The target was a PqqD family protein from Alicyclobacillus herbarius, or possibly one domain of it.

Target sequence: MILYCRSRDVEAVEMDGEWLILHTRHFTVTRLNEAGGWIWDQLRQPRSALDLAADLATVYEVSTTQALSDVGAFLAQLQAAELIEAVG

Its site comprised a set of strands bearing Val13, Met15, Leu20 and Leu22, an exposed strand edge from Phe27 to Leu32, and a mostly nonpolar helical surface around Ala35, Leu56, Tyr60 and Phe74. All structures and binding effects described here were computed, and none was measured in a laboratory.

The starting binder was a 77-residue miniprotein: SEEEEEEESEMEKKLRRAQRALLEALREVVGDEEEEEESDANIFIRLRRFFAKYDNEGLIDVVTMTAAELLEILRQQ

Its first two helices lay against the target's strands, a loop reached the helical surface, and a short strand paired with the exposed edge just ahead of the third helix. Each candidate was made from the incumbent, the best design at that point, and compared with it.

The first candidate was A67Y. Binder Ala67, in the third helix, made a backbone hydrogen bond with target Phe27. When A67Y was applied, predicted binding stayed about the same, and the incumbent was kept. Tyr67 preserved the bond and packed against target Leu22, Phe27, Thr28 and Val29, so added contact did not by itself bring a gain.

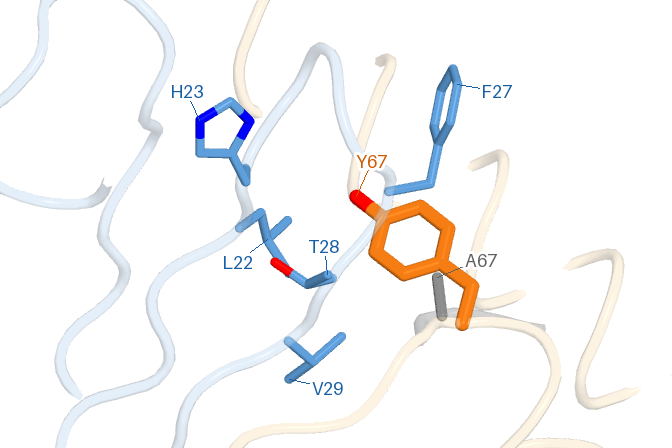
A67Y near target Leu22, Phe27 and Val29, with the old side chain in gray, the new one in orange and target residues in blue. Each close-up shows one of several predicted models, with close polar atoms joined by dashes; the text counts only contacts that most of the models share.

In E12D+T64D+A67V, binder Glu12 had no steady target contact, Thr64 in the strand hydrogen-bonded to target Thr30, and Ala67 bonded to target Phe27. Following these edits, the binder was predicted to bind about as strongly as before, and they were not adopted. Asp12 remained free, Asp64 merely packed on target Thr30, and Val67 kept the backbone bond while packing on target Phe27. The Thr30 hydrogen bond appeared dispensable, although offsetting effects were possible.

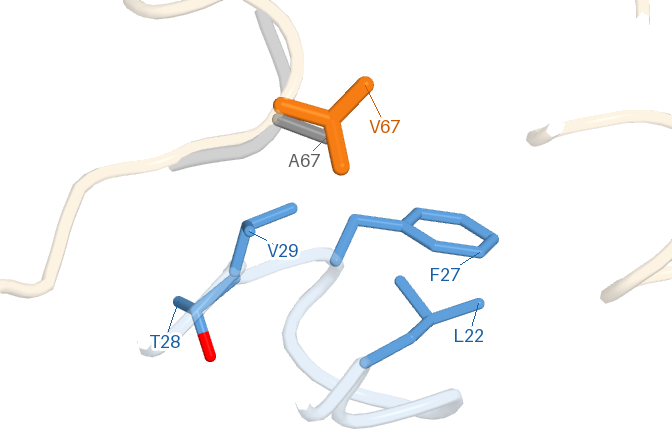
A67V beside target Leu22, Phe27, Thr28 and Val29.

Q19K altered a first-helix residue that packed on target Val13. It yielded a binder with a predicted grip much like the incumbent's, and was set aside. Lys19 also packed on Val13, probably because both side chains offer a nonpolar stem. Binder Leu15 gained contacts with target Glu11 and Ala12, while binder Leu22 lost touch with target Leu22.

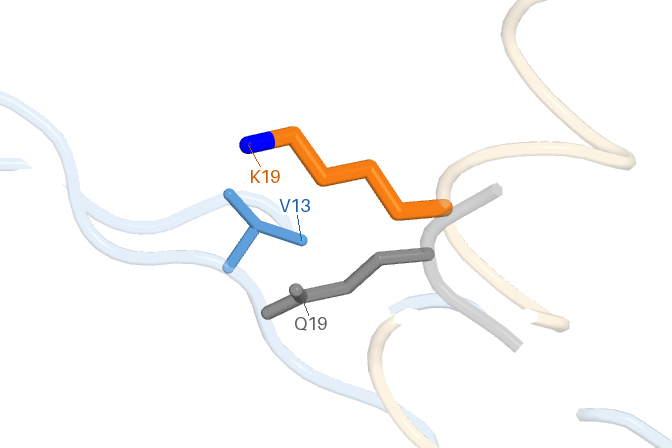
Q19K beside target Val13, with the old binder laid onto the new pose.

L47Q+F51M+M65Q changed two second-helix residues and one in the strand. Binder Leu47 grazed target Leu20, Phe51 packed on target Leu20 and Arg31, and Met65 paired through its backbone with target Val29. The mutant was expected to bind far less avidly than the incumbent and was discarded. It could not be placed reliably on the target. Losing an aromatic ring and making two nonpolar residues polar may have undermined the interface or the binder's own core.

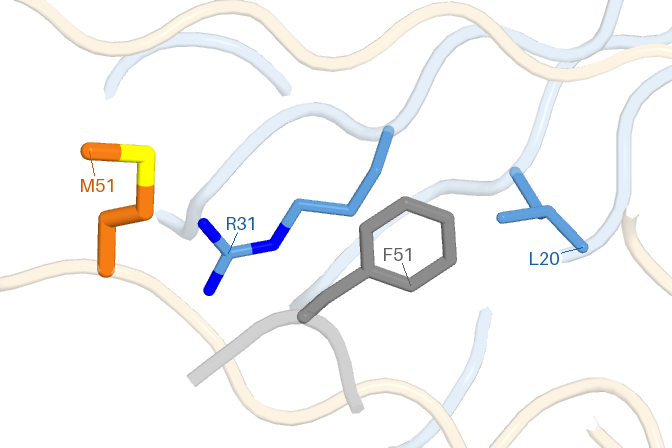
F51M near target Leu20 and Arg31, with the variant laid onto the earlier design's pose.

In E12Y+Q19M+I60N, binder Glu12 was free of the target, Gln19 rested on target Val13, and Ile60 in the loop packed on target Ile39, Asp70 and Phe74. With these edits, the modelled binder held the target less firmly, so the incumbent stood. Tyr12 brushed target Glu11, Met19 packed on target Leu20, and Asn60 made only glancing contacts. Binder Leu59 and Asp61 also lost hydrogen bonds to target Asn33. A polar amide in a largely nonpolar recess may have loosened the loop, though that edit was not tested alone.

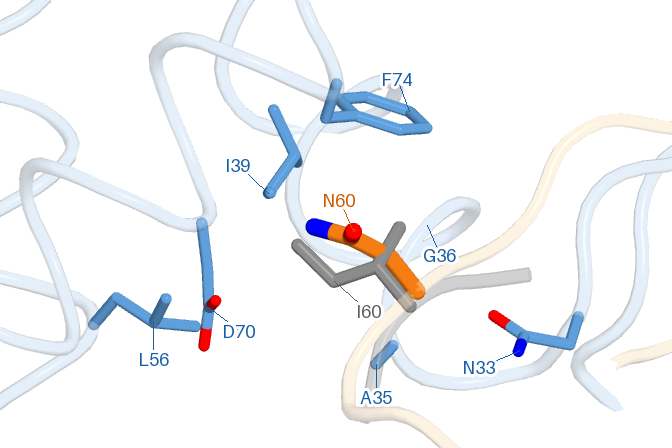
I60N among target Asn33, Ala35, Ile39, Asp70 and Phe74.

E12P+F51L+L59V again involved the free Glu12 and the Phe51 that lay on target Leu20 and Arg31. Binder Leu59, in the loop, packed on target Ala35, Leu56 and Tyr60 and hydrogen-bonded to target Asn33. Introducing these edits sharply lowered predicted binding, and they were dropped. No dependable bound structure emerged. Two nonpolar contact residues had been shortened and a proline put into the first helix, and any of these could have contributed.

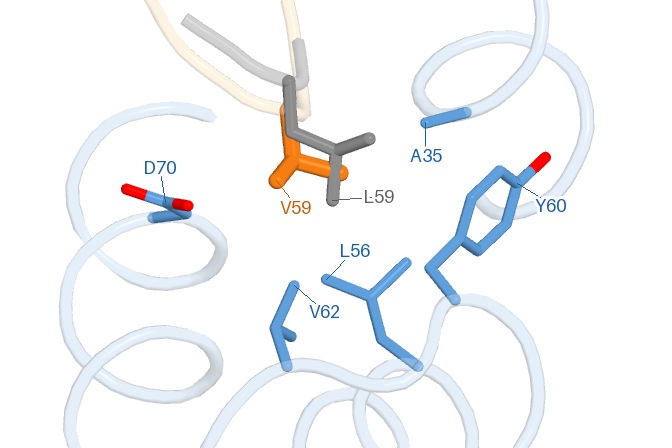
L59V near target Ala35, Leu56 and Tyr60.

F44S+F51W+I60Y replaced binder Phe44, which packed on target Met15 from the second helix, together with Phe51 on target Leu20 and Arg31 and Ile60 on target Ile39, Asp70 and Phe74. When they were applied, predicted binding weakened, and the incumbent remained. The binding arrangement was uncertain. Serine offers little cover for a methionine, and the two bulkier replacements may not have fitted.

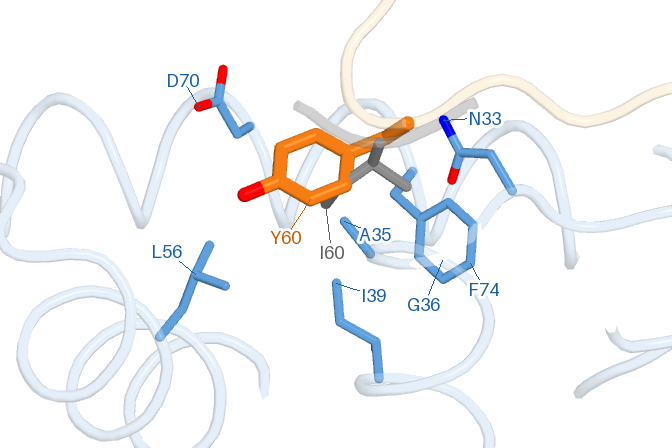
I60Y near target Ile39, Leu56, Asp70 and Phe74.

In A21L+L22F+D55A, binder Ala21 in the first helix barely reached target Glu11, its neighbor Leu22 packed on target Val13 and Leu22, and Asp55 in the loop formed a salt bridge with target Arg31. Following these edits, the binder was predicted to bind far more strongly, and it became the incumbent. Phe22 spread across target Glu11, Ala12, Val13, Leu20, Ile21 and Leu22. Binder Ala18, Ala25 and Val29 gained packing on target Val13, Glu11 and Leu22, respectively. Leu21 still only grazed the target, and Ala55 gave up the salt bridge. A broad ring seating the helix on the strands was a plausible explanation, but the edits were not separated.

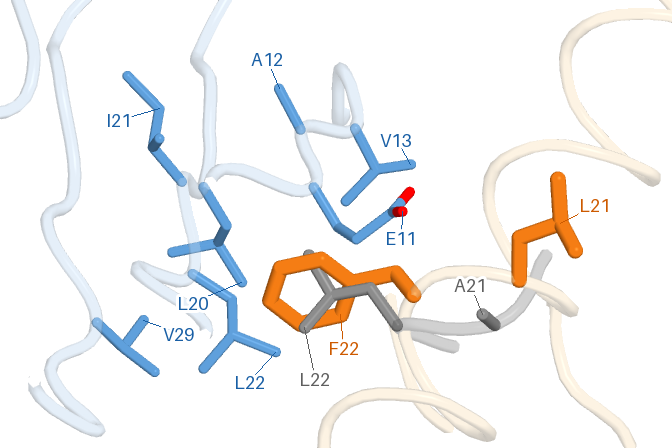
L22F and A21L near target Glu11, Ala12, Val13, Leu20, Ile21 and Leu22.

A25D+R48Y+I60R was built on this new incumbent. Binder Ala25 packed on target Glu11, and Ile60 on target Asp70 and Phe74. Arg48, in the second helix, lay against target Met15 and Asp16 and formed a salt bridge with target Glu18. The edits yielded a binder predicted to grip far less firmly, and were rejected. Its position on the target was unresolved. Likely liabilities were an acid beside target Glu11, the removal of the salt-bridging arginine, and a charge in the recess by target Phe74.

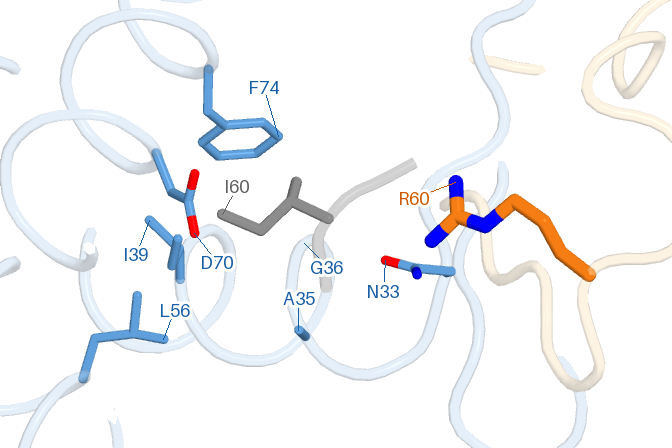
I60R near target Ile39, Asp70 and Phe74, with the variant laid onto the earlier design's pose.

F22M+L59I+L70A changed binder Phe22 on the target's strands, Leu59 on target Ala35, Leu56 and Tyr60, and third-helix Leu70 on target Val29. This mutant was expected to bind much less avidly and was not retained. Met22 packed only on target Leu20 and Leu22. Ile59 kept the bond to target Asn33 but shifted its packing to target Tyr60 and Val62, and Ala70 scarcely reached target Val29. All the replacements were nonpolar, which suggested that size and shape mattered as well.

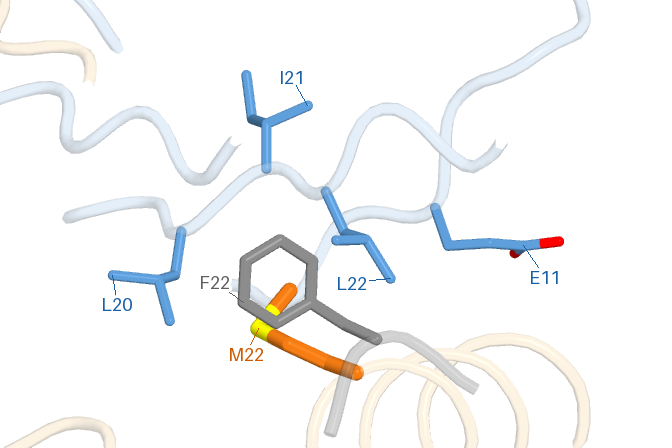
F22M near target Glu11, Leu20, Ile21 and Leu22, with the old binder laid onto the new pose.

L15Q altered a first-helix leucine that lightly touched target Val13 and Glu14. With L15Q, the modelled binder held the target more firmly and became the incumbent. Gln15 hydrogen-bonded to the backbone of target Glu14, which a leucine side chain cannot do, and this probably accounted for the gain. Binder Arg48 added a bond to the backbone of target Asp16, and Val63 packed on target Arg31. Binder Ala18 lost its packing on target Val13, and Thr64 its bond to target Thr30.

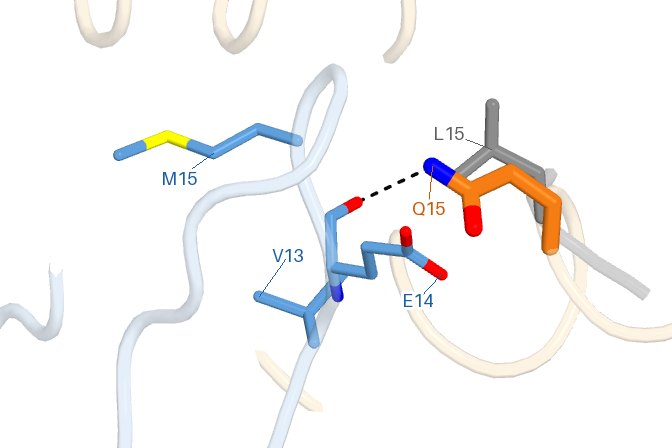
L15Q beside target Val13, Glu14 and Met15.

D61G removed the side chain of a loop residue that formed a salt bridge with target Arg31, packed on target Asn33 and bonded to Asn33 through the backbone. Introducing D61G left predicted binding essentially intact, and the incumbent was kept. Gly61 retained only the backbone bonds, suggesting that the main chain did the useful work here.

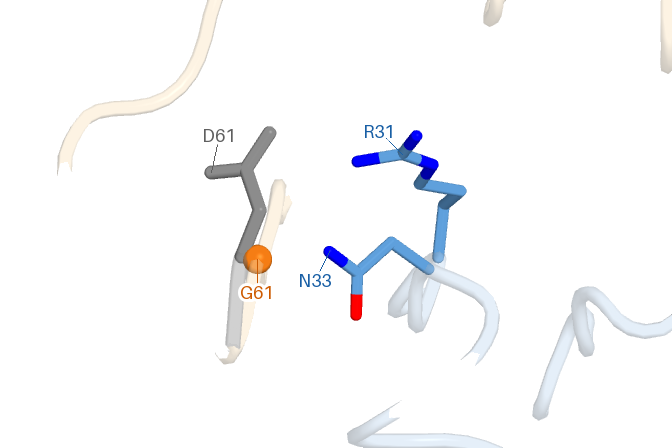
D61G beside target Arg31 and Asn33.

A18F enlarged a first-helix residue that just reached target Ala12 and Val13. When it was applied, predicted binding weakened greatly, and the edit was discarded. Phe18 packed on target Glu11, Val13, Leu20, Ile21 and Leu22, much of the surface used by binder Phe22. That ring left target Glu11 and Ala12 and gained target Val29, while binder Gln15 lost its bond to target Glu14. The added bulk apparently pushed the helix out of its seat.

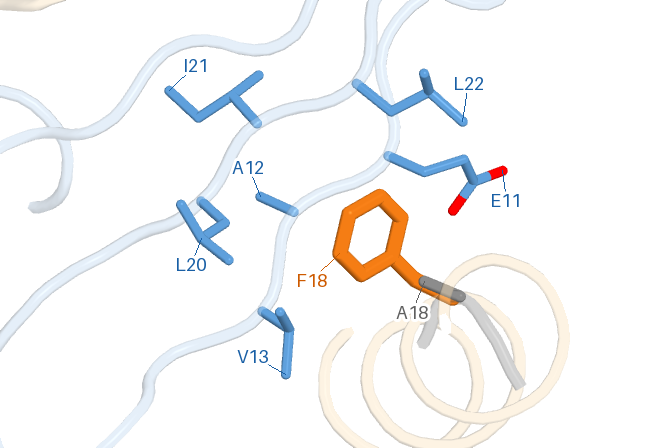
A18F near target Glu11, Val13, Leu20 and Leu22, with the old binder laid onto the new pose.

A25V changed the first-helix alanine that packed on target Glu11. Following A25V, the binder was predicted to bind far more weakly, and the incumbent stood. Val25 had no steady target contact. Binder Gln15 and Phe22 lost their hold on target Glu14 and on target Glu11 and Ala12, respectively, while Ala18 and Gln19 met target Phe27. The helix seemed to have moved, perhaps because a branched side chain could not fit where alanine had.

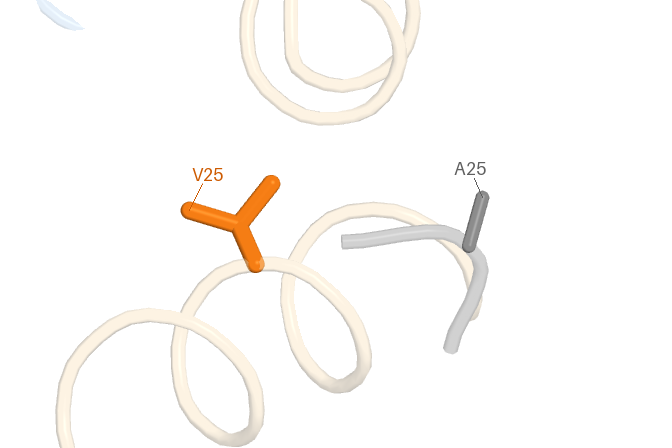
A25V, with the old binder laid onto the new pose and no target residue near enough to be drawn.

In A18F+F51L+A67L, binder Ala18 grazed target Ala12 and Val13, Phe51 packed on target Met15, Leu20 and Arg31, and Ala67 both bonded to and packed on target Phe27. The combination yielded a much weaker predicted grip and was rejected. The binder shifted, placing Phe18 on target Thr24 and Phe27 and Leu51 on target Val29 and Arg31, while Leu67 stayed on target Phe27. Binder Gln15 and Phe22 again lost their contacts with target Glu14, Glu11 and Ala12. A18F had been damaging alone, so the cost of F51L could not be judged.

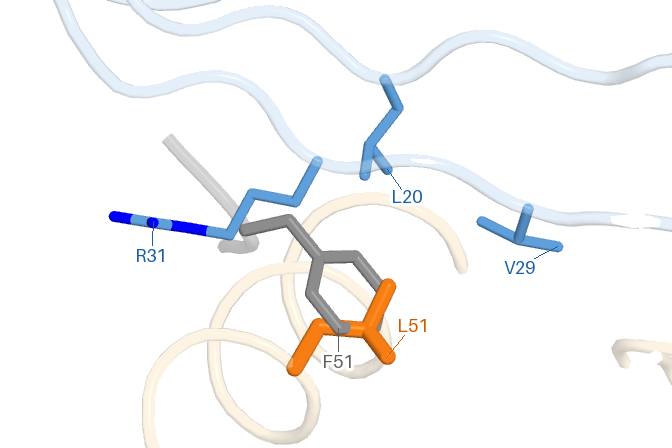
F51L near target Leu20, Val29 and Arg31, with the old binder laid onto the new pose.

A67L by itself replaced the alanine that bonded to and packed on target Phe27. The mutant was expected to bind far less avidly than the incumbent and was dropped. Leu67 kept both interactions, but binder Phe22 lost target Glu11 and Ala12, and Ala25 lost target Glu11. The local contacts did not explain this. Nor did bulk alone, since tyrosine and valine had been tolerated here in the starting design, although the first helix's newer seating may have been less accommodating.

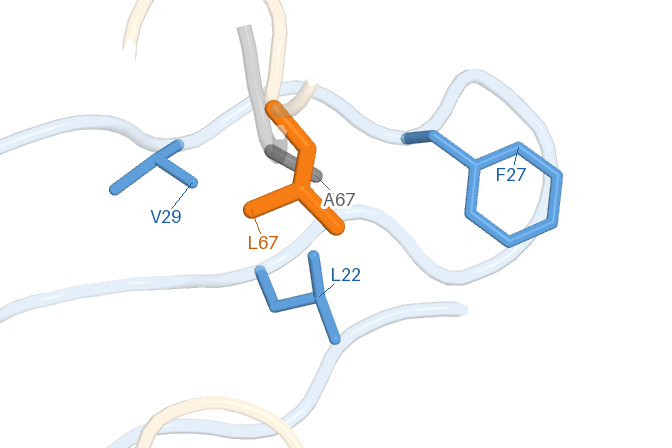
A67L beside target Leu22, Phe27 and Val29.

Y54E changed a second-helix residue with no steady target contact. With Y54E, the modelled binder held the target about as firmly, and the incumbent was retained. Glu54 likewise made no steady contact, which probably explained the tolerance, though binder Val63 lost its packing on target Arg31.

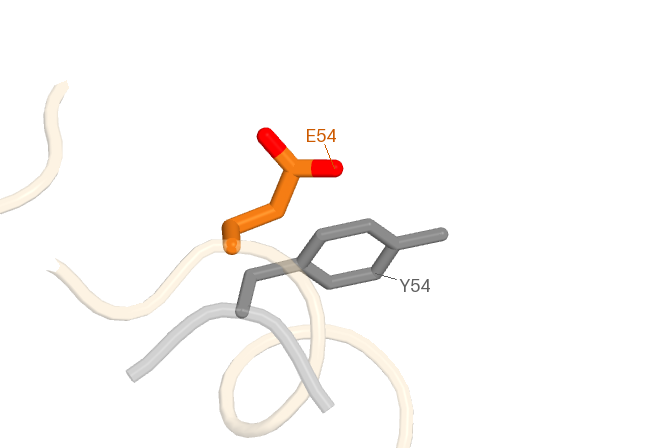
Y54E, with no target residue near enough to be drawn.

In E10P+T66S+A67L, binder Glu10 in the first helix had no steady target contact, Thr66 in the strand brushed target Phe27, Thr28 and Val29, and Ala67 sat on target Phe27. Introducing these edits greatly lowered predicted binding, and they were not adopted. Pro10 remained free, Ser66 brushed target Phe27 and Thr28, and Leu67 kept the backbone bond while packing on target Phe27 and Val29. The binder shifted, with Gln15 losing target Glu14 and Phe22 losing target Glu11 and Ala12. Given its effect alone, A67L may have been sufficient cause.

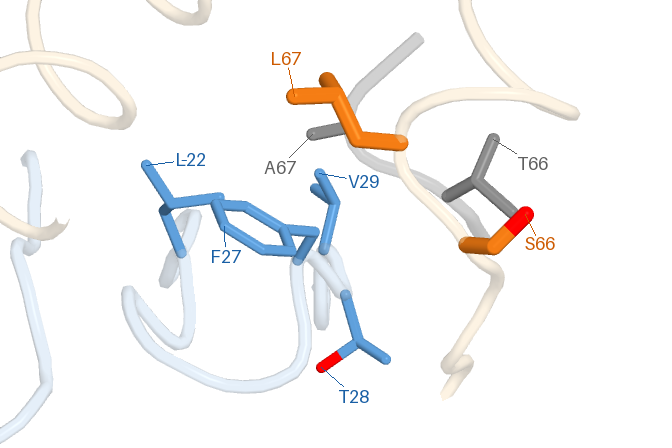
A67L and T66S near target Leu22, Phe27, Thr28 and Val29.

The best design overall therefore carried L15Q+A21L+L22F+D55A. It was predicted to bind far better than the starting binder, with a confidently modelled interface.

Final sequence: SEEEEEEESEMEKKQRRAQRLFLEALREVVGDEEEEEESDANIFIRLRRFFAKYANEGLIDVVTMTAAELLEILRQQ

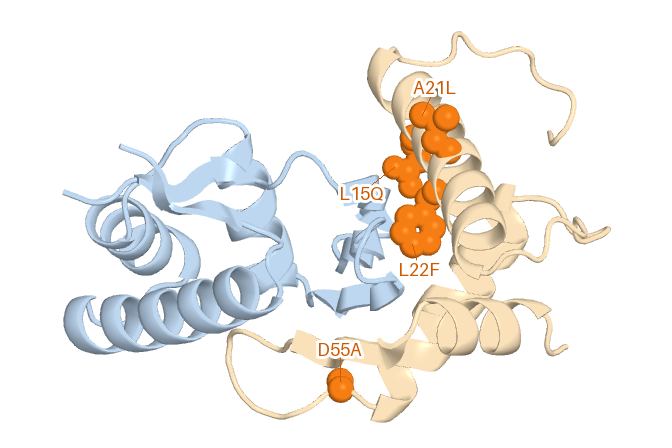
The final complex, with the target in pale blue, the binder in pale orange and side chains that differ from the start as orange spheres.

The predictions favored a first helix seated closely on the target's strands. This binder did best with aromatic Phe22 spanning target Glu11 to Val13 and Leu20 to Leu22, polar Gln15 bonding to the backbone of target Glu14, and small alanines at positions 18 and 25. Leading designs also kept binder Phe44 and Phe51 over target Met15 and Leu20, and positively charged Arg48 near target Asp16 and Glu18. Nonpolar Leu59, Ile60 and Val62 covered the target's helical surface, and Leu70 rested on target Val29. Support for these second-helix, loop and third-helix side chains came from contacts and combined edits, so their individual importance remained uncertain.

Backbone bonds from binder positions 61, 63, 65 and 67 to target Asn33, Arg31, Val29 and Phe27 completed the interface, whereas the side chains at 19, 54 and 61 tolerated the replacements tried. The predictions disfavored larger residues at binder positions 18 and 25, leucine at 67 in the improved design, and combinations that replaced Phe51, Leu59 or Ile60. New contacts did not compensate in any candidate where binder Phe22 lost its hold on target Glu11 and Ala12.